The binder covers a broad surface of a DUF192 domain-containing protein: a greasy helix near the N-terminus, edged with positive charges, and a spread of loops and short helices rich in aromatic side chains. It is a 77-residue minibinder, with an extended N-terminal tail followed by three helices.

Target: MRCITSFRTRLMSKLFQLGGYVGAMTFLAACSVYIPPAAAELAQEPLCIADHPHTITVEIADTYDSRARGLMFRESLAEHAGMLFRYQDDRPSSAGFWMYNTYLPLDIAYIGADNRIKAIIAMDPCPSIDPKRCPSYQPGVSYRSALEMNQGYFAKYNIGIGREIVACPQNK

Starting binder: QEILGDFEDDSNPLMALLRIEAVVEEVFLKEDEGWTLEQIEALLDEFLEEVKDSPHYEKYKKVVSNLKKALREIYSE

Predicted starting complex, target first:
């Protein structure tokens, strides 16, 4: 099978050779295929929602860097995949999220310390290179974690405010 | 994604990294849209003008210089 070198791979390879690019860069050894920063490895966990039959697989964002990057630059997200933003302390009701560098339409569910969904907001892509053009999506309530899913997920499965995040069943 | 609290004055080094990644992705998007080398280089110059007062300006200049060099090599092939 022949390797097809994309413009992205060619550009990033030349930037790497020049030694000046400090962004995340990963190449597959066999074809020098560039892997975008969004492919960085975060821990993954199962997440379950009361009265919801599907286990969601979440990447965990629990550091300043991982929460800031989030799902930026991602080109796809599987239906039952998402990102769970975790905090050590309660976040104020004005601490919003944004879609800077985010190409996927997303929903965010803001989750209280009681593990119940407090707010669900649809967020639209903001591909502008000027971050000042990207709106803030504030929950209007205090929260301890936030779950990002593909836009429309919560409505599709009738998951609303008050629904509890629960331990996933263990099967043998 | 979580909003960085000091993004507006460009003092946060993480924000500077994210802006560099955004510029690189914009180059990818404009190439996909069929922009010429001249048009892409003009976009990079506009970016440098926007960030000229940033404490990270020298880093942005280096990245744009390397981008232009790499682009010129690709387009000459």
């Amino acid at each position: 099978m022949r390797c097809i070198t994309s413009f992205r791979t060619r550009l990033m390879s030349k930037l790497f050779q020049l030694g000046g690019y400090v962004g995340a860069m990963t190449f597959l050894a066999a074809c020098s295929v560039y892997i975008p920063p969004a492919a960085a490895e975060l821990a993954q966990e199962p997440l379950c929602i009361a009265d919801h039959p599907h286990t969601i697989t979440v990447e965990i964002a629990d550091t300043y860097d991982s929460r800031a990057r989030g799902l930026m630059f991602r080109e796809s997200l599987a239906e039952h995949a998402g990102m769970l933003f975790r905090y050590q302390d309660d976040r104020p009701s004005s601490a919003g999220f944004w879609m800077y560098n985010t190409y996927l339409p997303l929903d965010i569910a803001y989750i209280g310390a009681d593990n119940r969904i407090k707010a669900i907001i649809a967020m639209d892509p903001c591909p502008s290179i000027d971050p000042k053009r990207c709106p803030s999506y504030q929950p209007g309530v205090s929260y301890r974690s936030a779950l990002e899913m593909n836009q429309g997920y919560f409505a599709k499965y009738n998951i609303g405010i008050g629904r509890e995040i629960v331990a996933c069943p263990q099967n043998k | 994604q979580e909003i960085l609290g000091d993004f507006e004055d460009d003092s946060n080094p993480l924000m500077a990294l994210l802006r560099i990644e955004a510029v690189v992705e914009e180059v990818f998007l404009k190439e996909d849209e069929g922009w010429t080398l001249e048009q892409i280089e003009a976009l990079l110059d506009e970016f440098l003008e926007e960030v000229k007062d940033s404490p990270h300006y020298e880093k942005y200049k280096k990245v744009v210089s390397n981008l232009k060099k790499a682009l010129r090599e690709i387009y000459s092939e």

All structures and outcomes here are computed rather than measured, so real binding may differ. Each variant is built on the working design, the best one so far.

## Phe28→Ile + Glu50→Ile

Phe28→Ile + Glu50→Ile versus the starting design: stronger predicted binding. On helix 1, the smaller Ile28 keeps the target's Phe7, Arg8 and Leu11 but lets go of Met12 and Tyr34. On helix 2, Glu50 sits near a like charge, target Asp130, whereas Ile50 rests against both that residue and Ile129. Relief of repulsion is a plausible benefit, though the two mutations aren't tested apart. Both enter the working design.

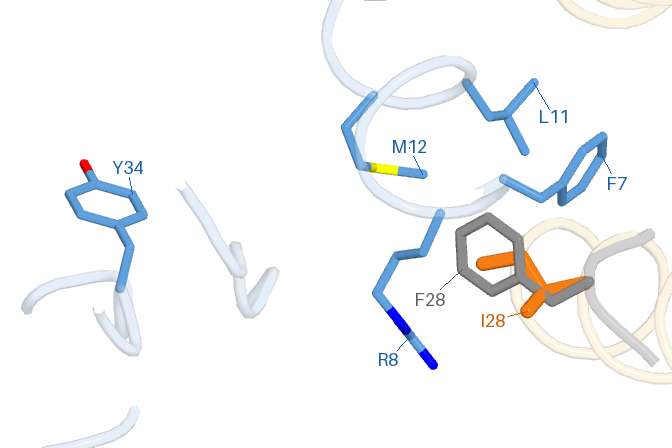
Phe28→Ile, with the old side chain in gray, the new one in orange, and target Phe7, Arg8, Leu11, Met12 and Tyr34 in blue. These views use one predicted model apiece and draw its polar contacts as dashes; some don't hold up in repeat predictions, and the text doesn't count them.

## Val24→Ile + Lys69→Ile

Basically, Val24→Ile + Lys69→Ile pushes predicted binding upward. Position 24, on helix 1, switches from target Met12 to Leu15, while position 69, on helix 3, stays against target Leu18. Both isoleucines face leucines, so a better hydrophobic fit may explain the joint gain. The pair is carried forward.

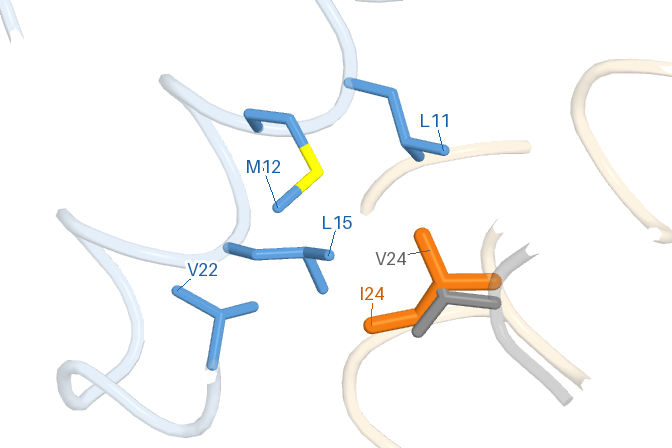
Val24→Ile among target Leu11, Met12, Leu15 and Val22.

## Glu46→Leu

For the Glu46→Leu variant, the interface is predicted to bind far worse. Glu46, on helix 2, leans on target Ile129 and forms a salt bridge with target Arg133. Leucine cannot pair with that charge, which may be why the binder is no longer placed reliably. Glu46 stays.

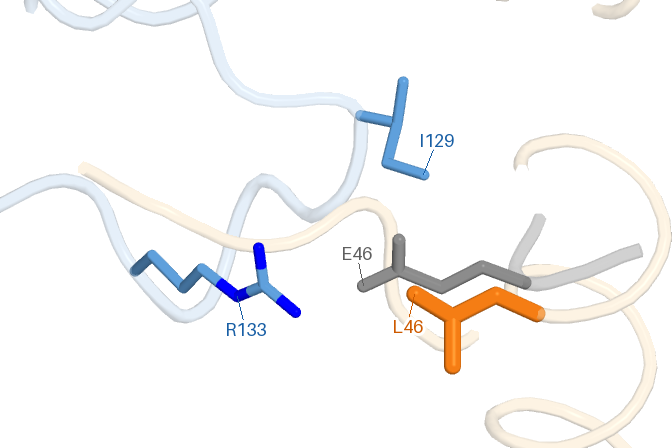
Glu46→Leu overlaid on the earlier design's pose, beside target Ile129 and Arg133.

## Ile3→Leu + Ile28→Lys

Against the working design, Ile3→Leu + Ile28→Lys is predicted to be much weaker. In the tail, Ile3 fits against target Gly96, Phe97, Trp98 and Ser136; leucine keeps only the Trp98 packing, though it adds a backbone hydrogen bond to Gly96. Lys28 leaves target Phe7 and Leu11 and lies against Met12 and the positively charged Arg8, whose salt bridge shifts from binder Glu25 to Asp32. Lost packing at either site could be responsible, and neither mutation is kept.

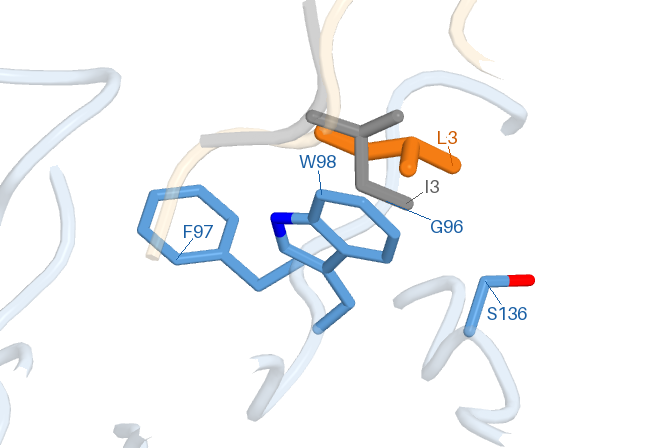
Ile3→Leu with target Gly96, Phe97, Trp98 and Ser136.

## His56→Asn

His56→Asn pushes predicted binding sharply downward. This binder loop residue has no consistent contact with the target, yet replacing it leaves the binding mode uncertain. The contacts don't explain the result, and the histidine stays.

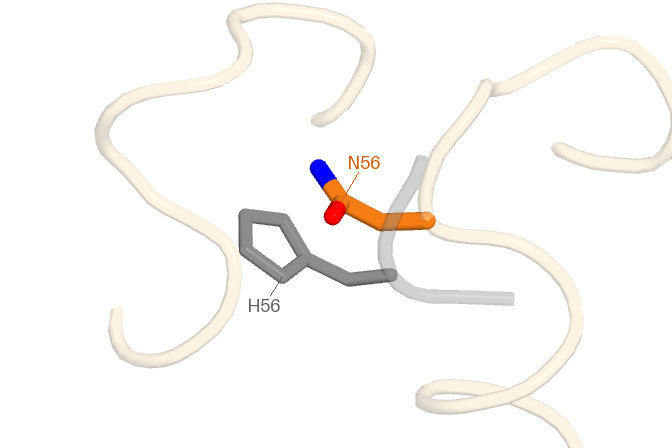
His56→Asn overlaid on the earlier design's pose, with no target residue near enough to draw.

## Leu4→Tyr + Leu18→Val

For Leu4→Tyr + Leu18→Val, the modelled interface binds much worse. In the tail, Tyr4 keeps leucine's partners, target Tyr64 and Ala68. On helix 1, Val18 holds target Met72 and adds Tyr100. The losses are next door: binder Met15 leaves target Tyr100 and Pro131, and binder Leu14 leaves target Tyr64. That loosening may outweigh a new salt bridge from binder Glu8 to target Lys132. Both leucines remain.

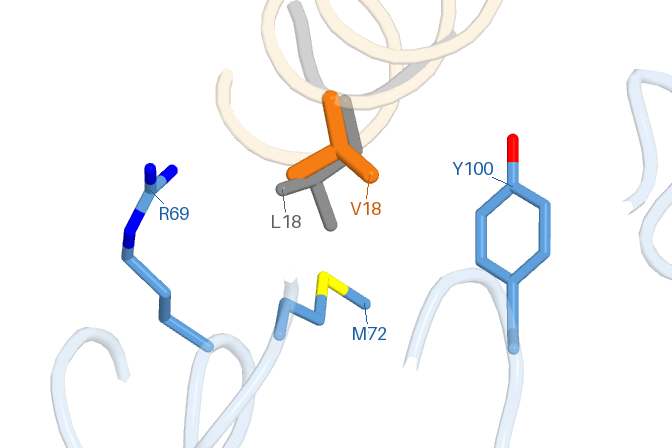
Leu18→Val beside target Arg69, Met72 and Tyr100.

## Glu2→Leu

Glu2→Leu versus the working design: far weaker in the prediction. The tail's Glu2 makes a salt bridge and a backbone hydrogen bond with target Arg67, plus a hydrogen bond to target Tyr87. With leucine, no dependable complex emerges, suggesting that the side chain's polar links help seat the tail. The mutation is dropped.

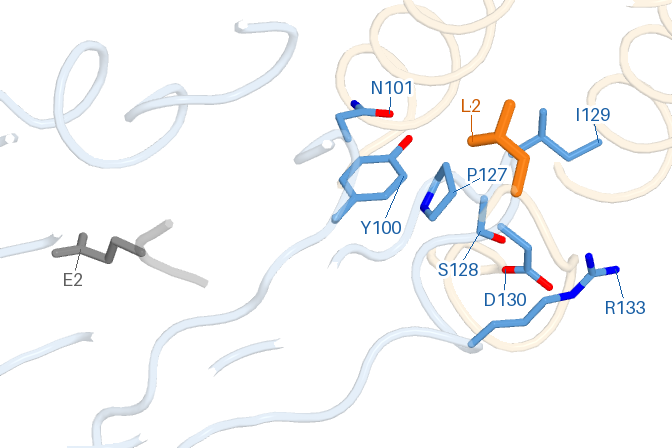
Glu2→Leu overlaid on the earlier design's pose, with target residues including Tyr100, Asn101, Ile129 and Arg133.

## Phe47→Met

Basically, Phe47→Met sends expected binding a long way down. Either side chain reaches target Ile129 from helix 2, but with methionine, binder Leu43 and Glu46 both lose their hold on that residue. The rigid ring may brace this cluster in a way a flexible chain cannot. Phe47 is retained.

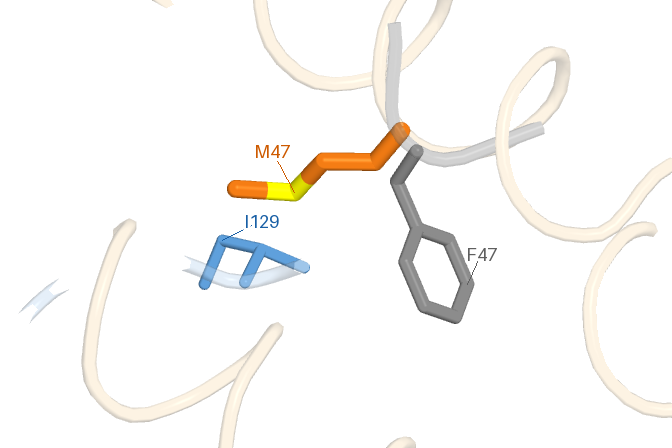
Phe47→Met next to target Ile129.

## Leu67→Tyr + Ala70→Asp

The Leu67→Tyr + Ala70→Asp variant is predicted to bind far worse. On helix 3, Leu67 nestles against target Leu11 and Leu15, and Ala70 against target Lys14. The variant's placement is too uncertain to read new contacts from. A bulky ring or a partly buried charge could each disrupt this close meeting of helices, and both mutations are discarded.

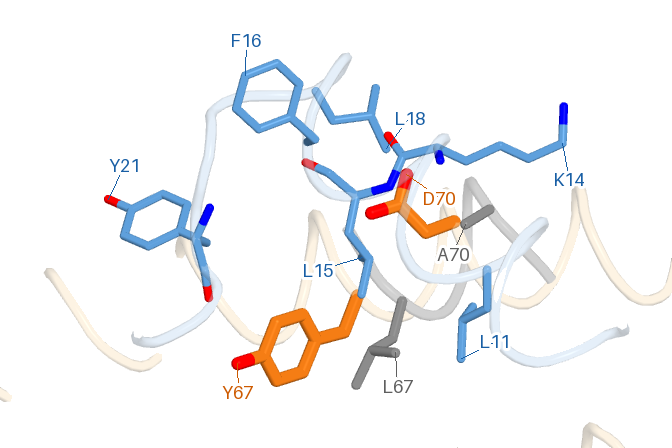
Leu67→Tyr + Ala70→Asp overlaid on the earlier design's pose, near target Leu11, Lys14, Leu15 and Leu18.

## Tyr75→Asn

Compared with the working design, Tyr75→Asn gives much weaker computed binding. Tyr75 only grazes target Phe7, so direct contact hardly explains why the variant lacks a well-defined position on the target. Asparagine is a poor helix former and might unsettle the end of helix 3. Tyr75 stays.

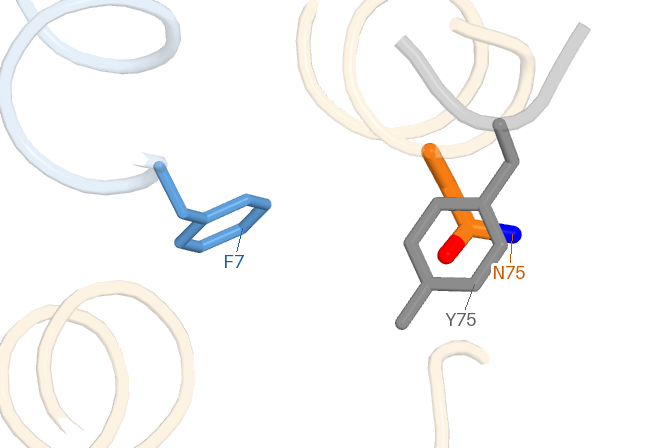
Tyr75→Asn overlaid on the earlier design's pose, with target Phe7.

## Glu21→Leu + Ile74→Val

Glu21→Leu + Ile74→Val drives predicted binding steeply downward. Glu21, on helix 1, pairs with target Arg69 and rests on Phe73, while Ile74, on helix 3, sits among target Phe7, Arg10, Leu11 and Lys14. The variant yields no trustworthy arrangement. The missing charge, the shorter side chain or both could be to blame, and neither change is adopted.

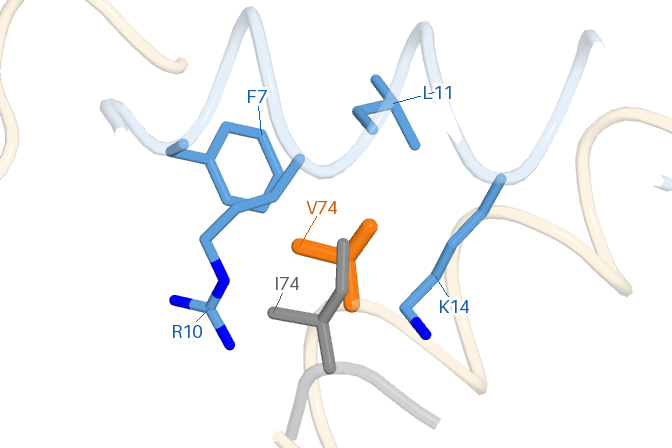
Ile74→Val overlaid on the earlier design's pose, among target Phe7, Arg10, Leu11 and Lys14.

## Glu25→Leu + Glu31→Asp

For Glu25→Leu + Glu31→Asp, the interface is expected to bind much worse. On helix 1, Glu25 forms a salt bridge with target Arg8 and touches Phe73, and Glu31 lies against target Phe7. Leucine removes a charge and aspartate shortens a side chain, but with the complex now uncertain, their effects can't be traced or separated. Both glutamates remain.

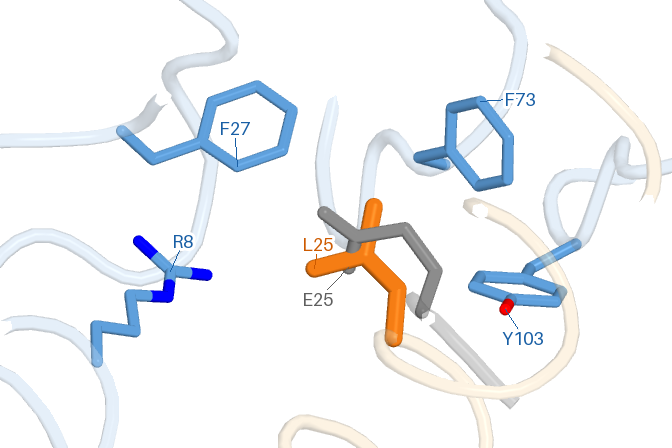
Glu25→Leu with target Arg8, Phe27, Phe73 and Tyr103.

## Ala22→Gly

Ala22→Gly versus the working design: stronger modelled binding. Ala22, on helix 1, only brushes target Phe73, Tyr100 and Asn101, and glycine's contacts are just as faint. The gains come nearby: binder Leu18 makes a backbone hydrogen bond to target Asn101, binder Glu25 meets target Tyr103, and binder Glu26 meets target Pro127. Glycine usually costs helix stability, but here losing a methyl group may let the helix settle closer. Gly22 joins the working design.

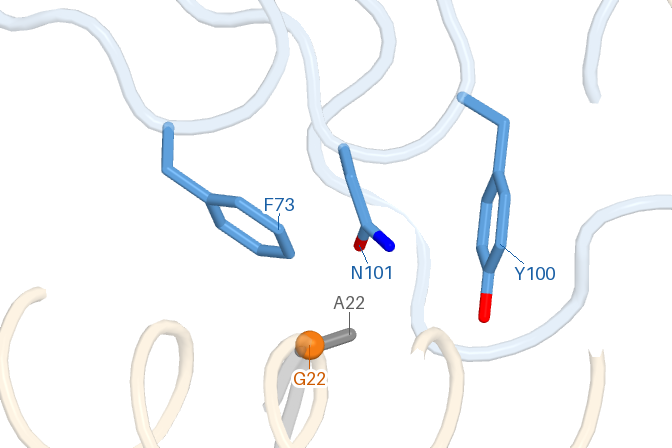
Ala22→Gly beside target Phe73, Tyr100 and Asn101.

## Glu2→Tyr

Basically, Glu2→Tyr pushes predicted binding downward. Tyrosine preserves the backbone hydrogen bond to target Arg67 and lies against it and Ala68, but gives up the salt bridge and the hydrogen bond to target Tyr87. Other tail residues shed contacts too. Together with the leucine result, this points to the carboxylate as the useful feature, and Glu2 stays.

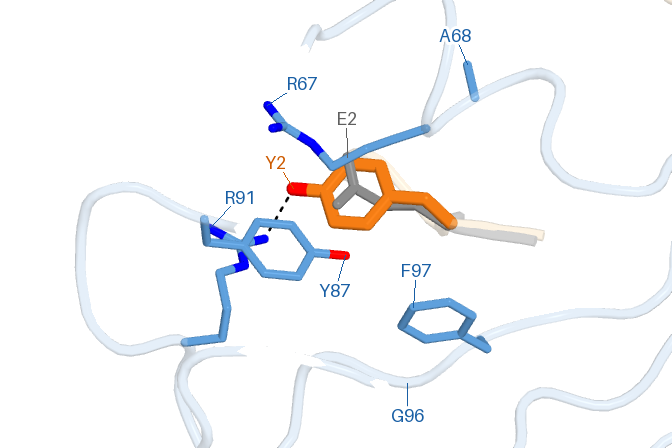
Glu2→Tyr with target residues including Arg67, Ala68 and Tyr87.

## Leu67→Asn + Glu73→Gln

For the Leu67→Asn + Glu73→Gln variant, computed binding is far worse. On helix 3, Asn67 keeps target Leu15 but loses Leu11, and Gln73 touches target Lys14 without the former salt bridge. Farther off, binder Glu26 and Leu43 slip from target Ile129. A polar amide in a greasy patch and a lost charge pair are both plausible costs. Neither mutation is carried forward.

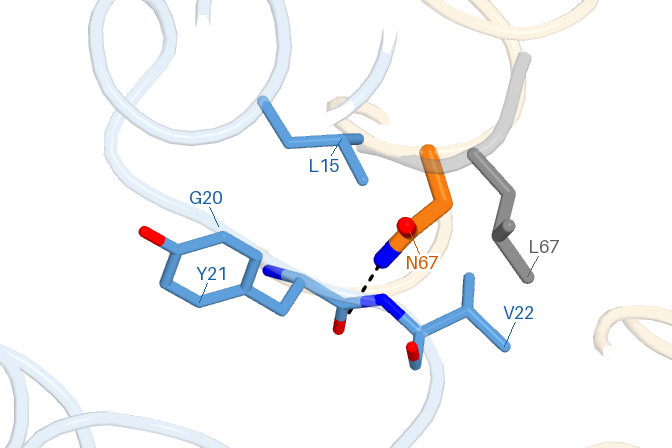
Leu67→Asn, with the old binder overlaid on the new pose, near target Leu15, Gly20, Tyr21 and Val22.

## Leu4→Trp + Ile50→Lys

Next to the working design, Leu4→Trp + Ile50→Lys is predicted to be weaker. Trp4 keeps target Tyr64 but loses Ala68. Lys50 gains a salt bridge to target Asp130 while leaving Ile129, and binder Glu46 loses its bridge to target Arg133. Trading one charge pair for another may not repay the lost packing, though either mutation could cause the drop. Leu4 and Ile50 remain.

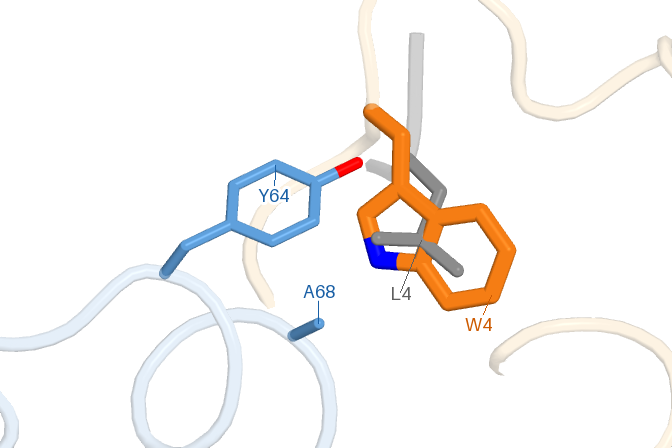
Leu4→Trp beside target Tyr64 and Ala68.

## Glu31→Phe

Glu31→Phe moves predicted binding essentially nowhere. Both side chains lie against target Phe7, and the only addition is a contact between binder Leu17 and target Tyr21. An aromatic ring apparently offers little over glutamate here, so the working design keeps Glu31.

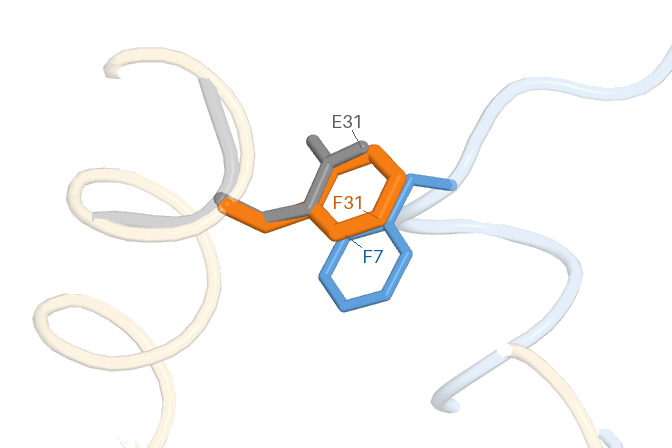
Glu31→Phe next to target Phe7.

## What this target wants

The best design carries Ala22→Gly + Val24→Ile + Phe28→Ile + Glu50→Ile + Lys69→Ile. It is predicted to bind far better than the start, with a confidently modelled interface.

Final binder: QEILGDFEDDSNPLMALLRIEGVIEEVILKEDEGWTLEQIEALLDEFLEIVKDSPHYEKYKKVVSNLKIALREIYSE

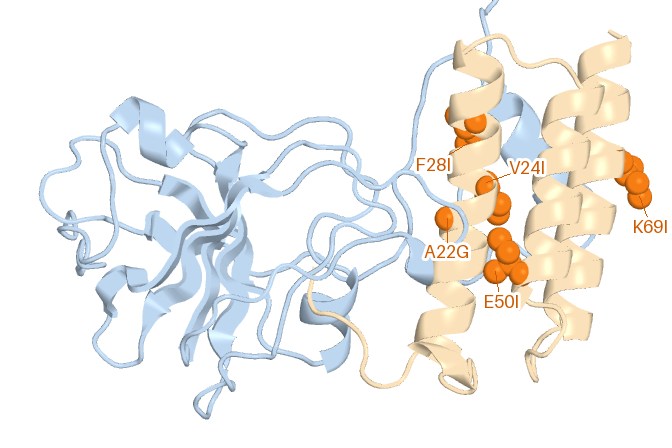
The final complex, with the target in pale blue, the binder in pale orange, and side chains that differ from the start as orange spheres.

Along the target's N-terminal helix, the predictions favor aliphatic side chains at binder positions 24, 28, 67, 69 and 74. Around them, they favor glutamates facing positive charges: binder Glu21 with target Arg69, Glu25 with target Arg8, and Glu73 with target Lys14. This evidence comes from paired mutations, so it supports the pattern more than any one residue.

Single mutations make a clearer case for binder Glu2 at target Arg67 and Tyr87, binder Glu46 at target Arg133, and binder Phe47 at target Ile129. They also favor glycine over alanine at binder position 22, while position 31 accepts glutamate or phenylalanine. The preferred design keeps Ile3 and Leu4 in its tail, and sets a hydrophobic Ile50 against target Ile129 and Asp130.

The predictions argue against removing those salt bridges or putting polar side chains into the hydrophobic patches. They also discourage treating binder His56 and Tyr75 as free to change just because they make so little contact with the target.